Side-chain edits in a minibinder against a HIT family protein

The target is a histidine triad (HIT) family protein from Actinomycetes.

Target sequence: METPVDAGMCLDGTMSPTHEPPDYDCPFCCLISGDATGLTNQRDVVRRTSGATAIMSPHWWLHNPAHVIVVPNTHHENLYDLPAPAGHAVSDLVREMAVALRHVYDCEGITTNQNNEPAGYQDVWHFHVHVLPRYRADGLYRTAPQVRLSSVDERAPYLDRLADYFAQRS

Starting binder sequence: MSKEDKDISFQFARIYKLFKVLGRNGIKLPDEFVEVLSEYKQKALKYLREGNYEKFTKVMEEAYNYAKKYYSDRGINLDELFKK

Co-folded model of the target and the binder:
Amino acid sequence: METPVDAGMCLDGTMSPTHEPPDYDCPFCCLISGDATGLTNQRDVVRRTSGATAIMSPHWWLHNPAHVIVVPNTHHENLYDLPAPAGHAVSDLVREMAVALRHVYDCEGITTNQNNEPAGYQDVWHFHVHVLPRYRADGLYRTAPQVRLSSVDERAPYLDRLADYFAQRS
Amino acid sequence: MSKEDKDISFQFARIYKLFKVLGRNGIKLPDEFVEVLSEYKQKALKYLREGNYEKFTKVMEEAYNYAKKYYSDRGINLDELFKK
């Protein structure tokens, strides 16, 4: 199939913002295709649907460990270029993850956020929604400077609990 | 896209590609390596929040050079692996 327009071009022929470098080696596409990224591997994949994939984040906020990231299975850089079917698939899986986290983590609330462009703090050029467990007085927005990388060993027990949750509902 | 935006994009893309290349080749990421990279990430994000793009770039390049040396000391040439 030949595309009629270049990547990043809007339907009206104007260029939408794009920050993805040429030949971008997308870490989310890598995980979706069954590979590993070094920081994350297939064990971190929490849930797959026909349109979207949920992955446990290796980057943990101080009081909000083990949040998940939901991505469309097809590569779309940001919110502006996200086709409606991909957006719907992501939204459906975000809802499913929010319910799962509330049950499994017994958290008191859920925050979702999504970043676009460098000024919006996007750091991976594939649309993704963070689904974060919240607890009263957890100070999510104040603890951003304390975001750290989690280890495989730290993630394992949370991944096991989420896997059990989904196995019981299959 | 501004020069700063292009550089930010490149720096993030390169460091994530580093992790992918290591993982694809079955090369372990020991805890001490990951912890040092986490410290670089926190420092880089601090400068990015301050709008200090020059220092952001410098820290990200230091992180990449640290990774190259870490694995070079262990007999692994990252530049060679990046060739695919």

All structures and binding effects described here are computed predictions, not laboratory measurements.

1. With A13S, the modelled complex seems more loosely bound. A13, on the binder's first helix, rests against P21 and Y24 of the target. The serine mutant has no reliable predicted placement, so its contacts cannot be read, but a hydroxyl probably suits those two rings less well than a plain methyl. Alanine stays.

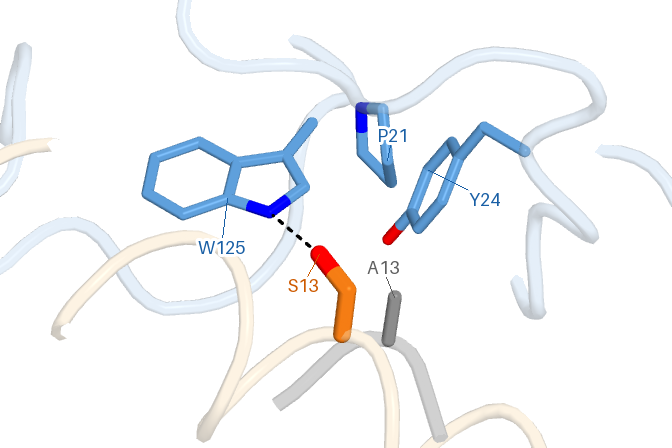
A13S near target P21, Y24 and W125, with the old side chain gray, the new one orange and target residues blue. Dashes in these pictures mark polar contacts in a single prediction; the text follows the consensus of the predictions, so the two can differ.

2. For Q42V, predicted binding stays put. Q42, on the second helix, hydrogen-bonds to the backbone of target V147. Valine cannot make that bond and only grazes target P145 and V147, which suggests the bond contributes little. The edit is not kept.

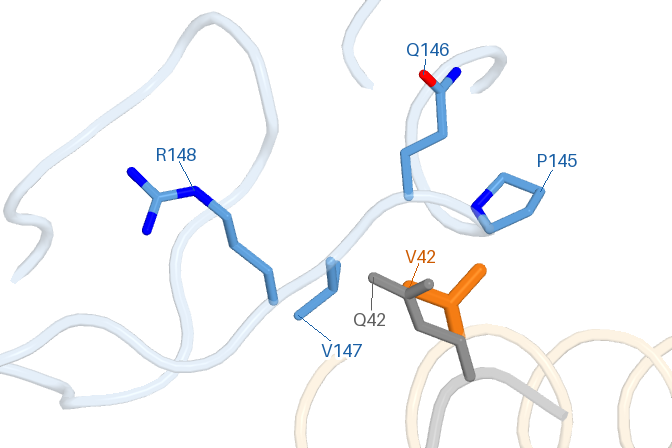
Q42V beside target P145, Q146, V147 and R148.

3. The R49T mutant is predicted to be an equivalent binder. Threonine lies against target Y121 from the second helix just as arginine does, although binder K41 loses its hydrogen bond to target H59. Neither length nor charge seems essential at position 49, and the starting design stands.

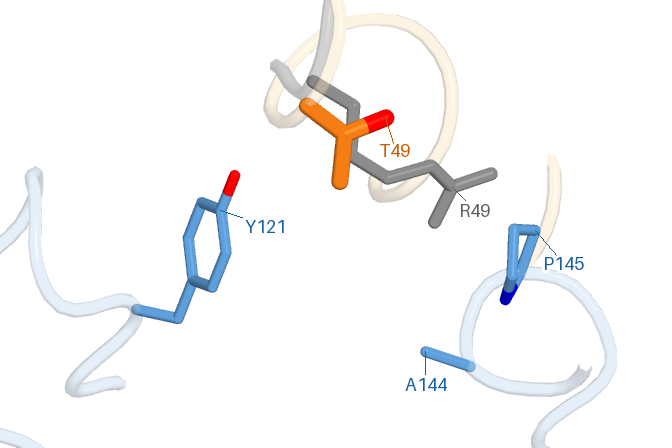
R49T with target Y121, A144 and P145.

4. F19Y is predicted to outperform the starting design. Both rings sit against target L39 from the first helix, but the backbone hydrogen bond from position 19 to target G38 disappears. Elsewhere, binder K20 settles against target T37 and binder K41 gains a salt bridge to target D123, while binder S38 loses its bond to the backbone of target L149. The new hydroxyl has no evident partner, so the benefit may come from this wider adjustment. This mutant becomes the best design so far.

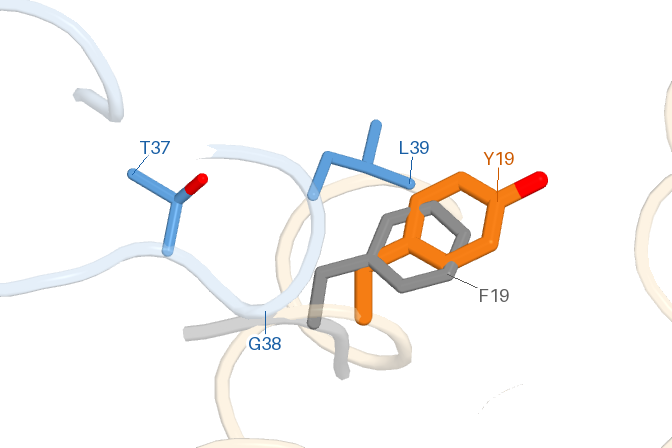
F19Y beside target T37, G38 and L39.

5. With Y19H, the complex seems far more loosely bound in the prediction. Tyrosine covers target L39, whereas the histidine mutant cannot be placed on the target with any certainty. A smaller, more polar ring is plausibly a poor partner for leucine, since both phenylalanine and tyrosine are accommodated. Y19 is retained.

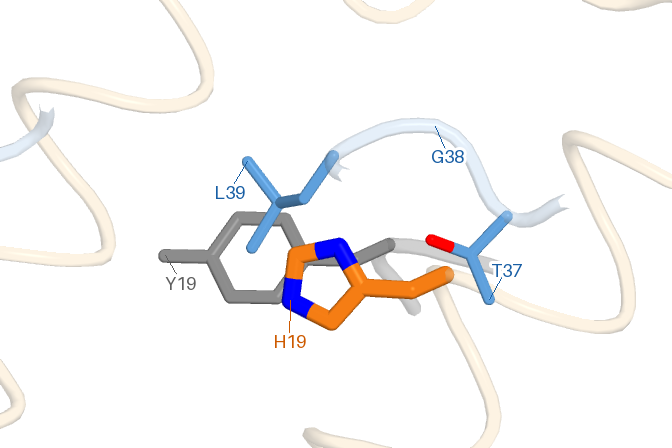
Y19H alongside target T37, G38 and L39.

6. D5H leaves computed binding about where it is. Near the start of the first helix, aspartate and histidine both lean on target H19 and P118, and the mutant adds a contact between binder M1 and target T18. The negative charge appears dispensable, but the ring brings no clear advantage, so D5 stays.

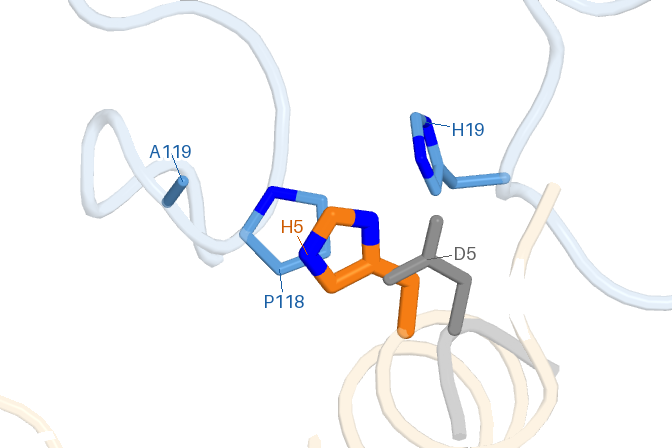
D5H near target H19, P118 and A119.

7. L29V gives what is predicted to be a severely impaired binder. L29 sits in the loop between the binder's helices and lies against target G38. With valine there is no trustworthy pose to inspect. Glycine leaves its backbone open to close approach, and valine may be too short to reach it, or its branching may disturb the binder's loop. Leucine is kept.

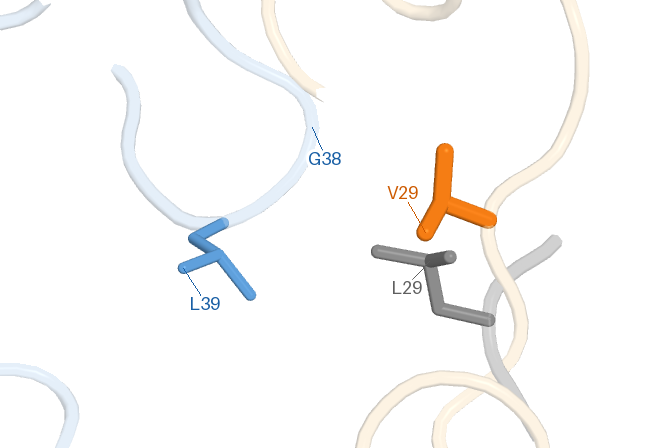
L29V next to target G38 and L39.

8. The K41R mutant is expected to outperform the best design so far. At this stage K41, on the second helix, forms a salt bridge with target D123. Arginine keeps that bridge and also lies against target H59. Its broad, flat guanidinium group can probably serve the carboxylate and the histidine together more easily than lysine's small amine can. R41 is carried forward with Y19.

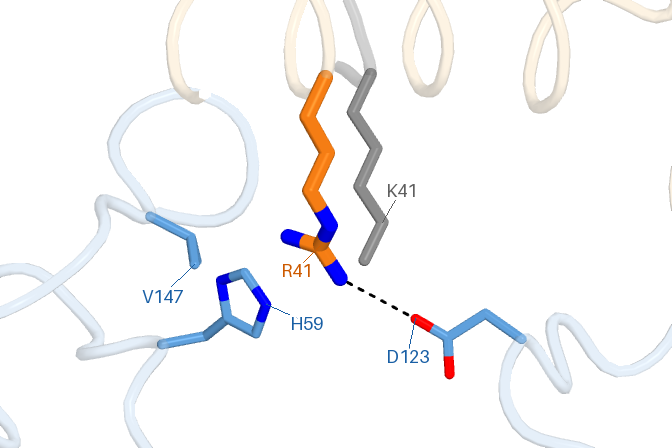
K41R with target H59, D123 and V147.

9. With K20L, the modelled complex seems more tightly bound. K20, on the first helix, touches target D25, C30 and T37, with a salt bridge to D25 and a backbone hydrogen bond to T37. Leucine gives up both polar interactions but still touches those residues and adds target P27. Meanwhile binder R24 takes over the bridge to D25, and binder L48 meets target Y121. The likely gain is that a nonpolar side chain covers the proline and cysteine while a neighbour satisfies the charge. L20 joins Y19 and R41 in the best design so far.

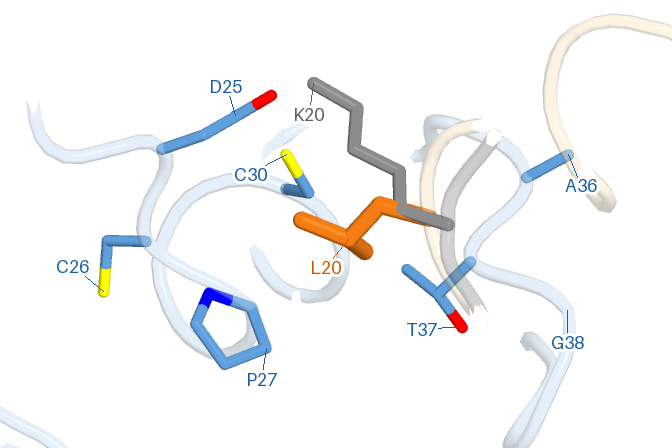
K20L among target D25, C26, P27, C30, A36, T37 and G38.

10. For Y16N, predicted binding goes down. From the middle of the first helix, Y16 lies against target P27, D123 and V124 and hydrogen-bonds to D123. Asparagine only brushes these residues and target Y24. Backbone-mediated bonds from binder S9 to target W125 and from binder S38 to target L149, both present in the best design so far, also go. A short amide apparently cannot replace the ring's surface and the hydroxyl's reach, so Y16 stays.

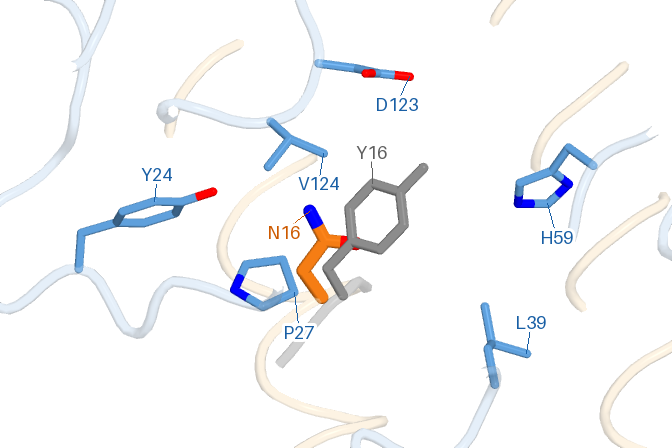
Y16N amid target Y24, P27, L39, H59, D123 and V124.

11. The G23D mutant comes out of the prediction as an impaired binder. G23, late in the first helix, just skims target A36, T37 and G38. Aspartate makes fuller contact with G38, and binder K17 gains a salt bridge to target D25. However, binder L20 comes away from target D25 and P27, and the bond between binder S9 and target W125 is lost. A side chain here may push the helix off its better contacts. Glycine is retained.

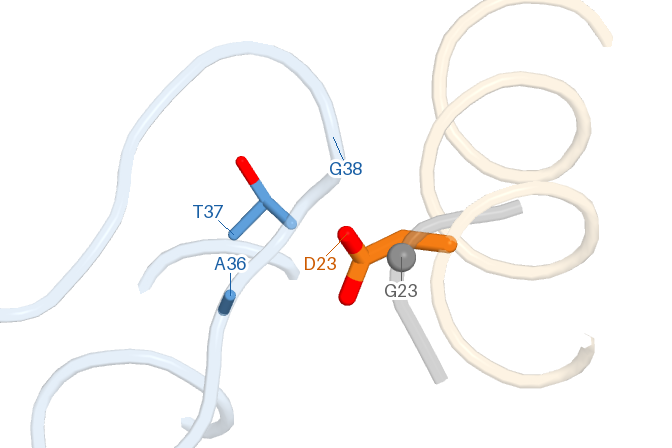
G23D facing target A36, T37 and G38.

12. L29Y is predicted to perform like the best design so far. Tyrosine exchanges leucine's packing against target G38 for a hydrogen bond to its backbone. Binder Y19 gains contact with G38 and binder R24 with target A36, while binder L20 leaves target T37 and binder S38 leaves target L149. These shifts seem to cancel. Taken with L29V, this suggests the loop position needs reach more than one particular chemistry. The edit is not kept.

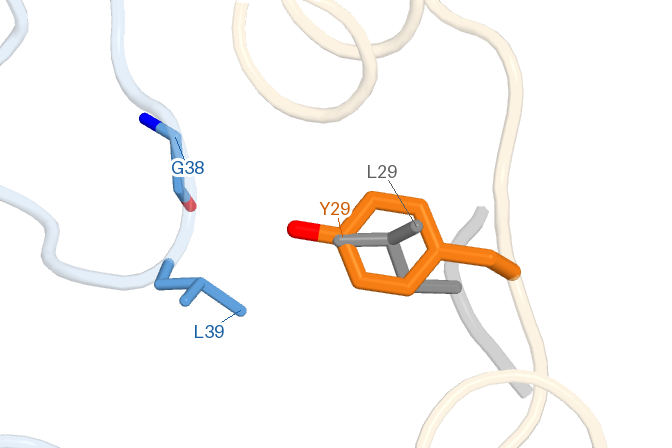
L29Y next to target G38 and L39.

13. With R24Y, the computed complex seems much more loosely bound. Binder R24, toward the end of the first helix, has supplied the salt bridge to target D25 since K20L, and tyrosine has no charge to offer it. The mutant's position on the target is too uncertain for contacts to be assigned, so the lost bridge is a plausible cause, though the ring's bulk could also matter. R24 stays.

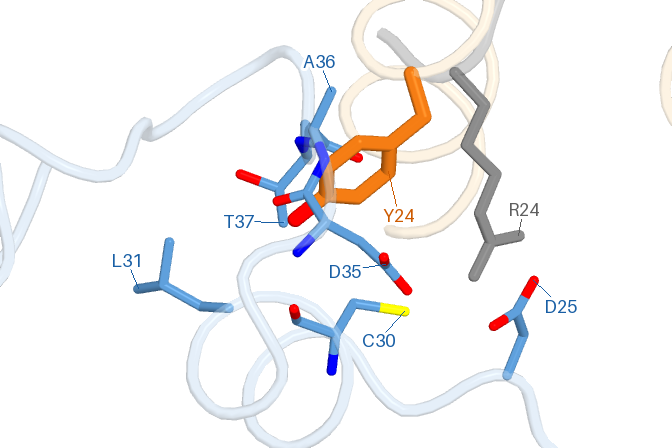
The R24Y mutant laid onto the earlier design's pose, near target D25, C30, L31, D35, A36 and T37.

14. G23K lowers predicted binding. Lysine reaches target T37, which glycine hardly meets, and binder Y19 picks up target G38. But binder S9 again loses its bond to target W125, and binder S38 parts from target L149. Since opposite charges both do worse than glycine, limited room is a likelier explanation than electrostatics. G23 remains.

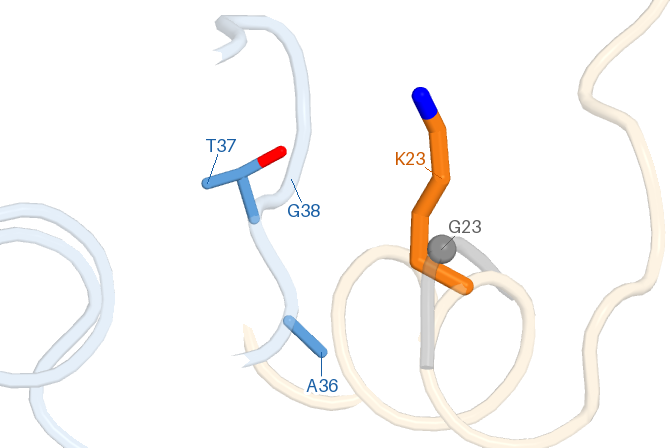
G23K facing target A36, T37 and G38.

15. The V34D mutant is predicted to be a greatly impaired binder. V34, on the second helix, sits against target L149. Aspartate still touches that leucine, but neighbouring binder S38 loses both its packing and its hydrogen bond there. Those losses alone hardly explain the size of the drop, as L29Y tolerates them. The larger cost is probably a carboxylate pressed against a hydrophobic side chain. Valine is kept.

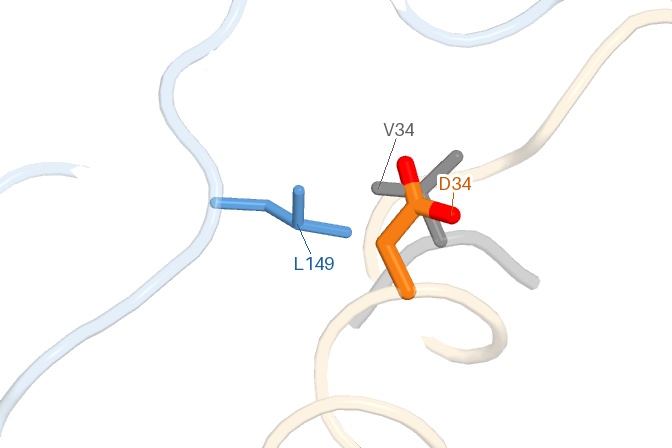
V34D beside target L149.

16. L20R is expected to underperform the best design so far. Arginine behaves much like the original lysine, touching target D25, C30 and T37 and restoring the salt bridge to D25 and the backbone bond to T37. It lacks leucine's contact with target P27, and binder R24 loses its own bridge to D25. The edit thus seems to move a salt bridge between neighbours at the expense of nonpolar contact. L20 stays.

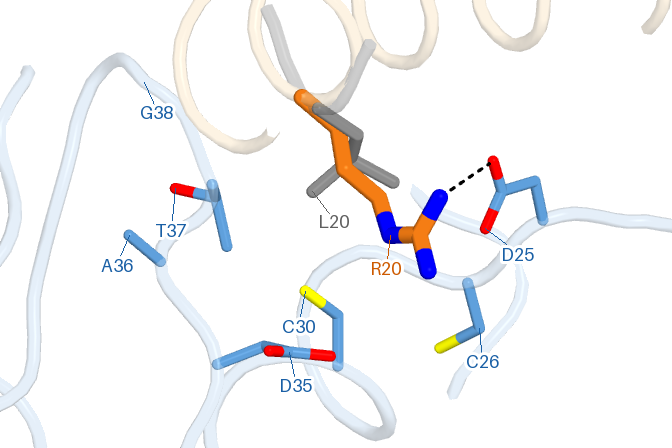
L20R among target D25, C26, C30, D35, A36, T37 and G38.

17. With Y19H, now made alongside L20 and R41, the modelled complex again seems far more loosely bound. This time the contacts can be read, and histidine touches target L39 as tyrosine does. Binder K17 gains a salt bridge to target D25, but binder L20 slips off target P27 and T37, and binder S9 loses its bond to target W125. Merely touching L39 appears insufficient, and the larger, less polar ring may help seat the whole helix. Y19 is retained.

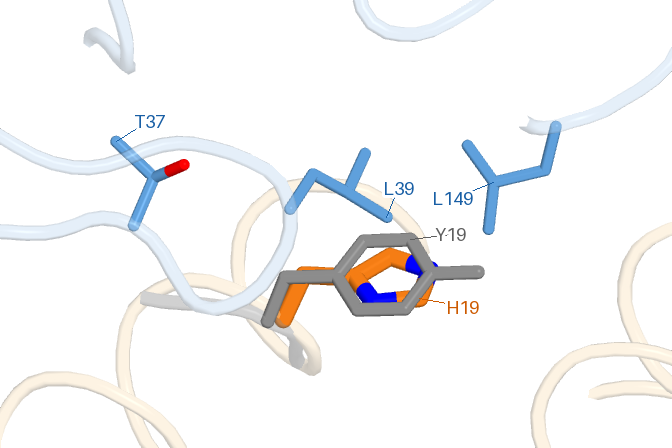
Y19H with target T37, L39 and L149.

The best design overall is the mutant from trial 9, carrying F19Y, K20L and K41R. It is predicted to bind far better than the starting design, and its interface is modelled with confidence.

Final binder sequence: MSKEDKDISFQFARIYKLYLVLGRNGIKLPDEFVEVLSEYRQKALKYLREGNYEKFTKVMEEAYNYAKKYYSDRGINLDELFKK

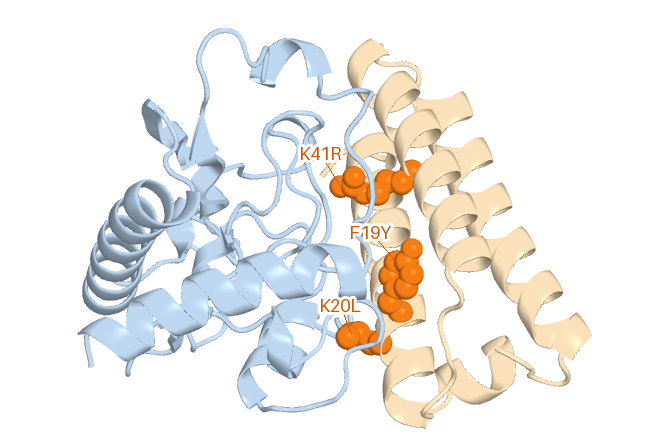
The whole final complex, with the target pale blue, the binder pale orange and the side chains that differ from the start as orange spheres.

The predictions favor a binder whose first helix fits closely against the target's exposed rings and nonpolar side chains. On that helix they favor alanine at 13 against target P21 and Y24, tyrosine at 16 spanning target P27, D123 and V124, and a large aromatic at 19, preferably tyrosine, on target L39. Leucine at 20 covers target P27 and C30, and glycine at 23 lets the helix pass close to target A36 through G38. Beyond that helix, they favor leucine or tyrosine at 29 to reach target G38, and a nonpolar residue such as valine at 34 against target L149.

Positive charge is favored at binder positions 24 and 41, where arginines pair with target D25 and D123 respectively. Positions 5, 42 and 49 tolerate the one substitution tried at each. The predictions argue against serine at 13, smaller polar side chains at 16 or 19, a charged residue at 20, 23 or 34, tyrosine at 24 and valine at 29. An added contact is of little predicted value when it displaces a neighbour from a better one.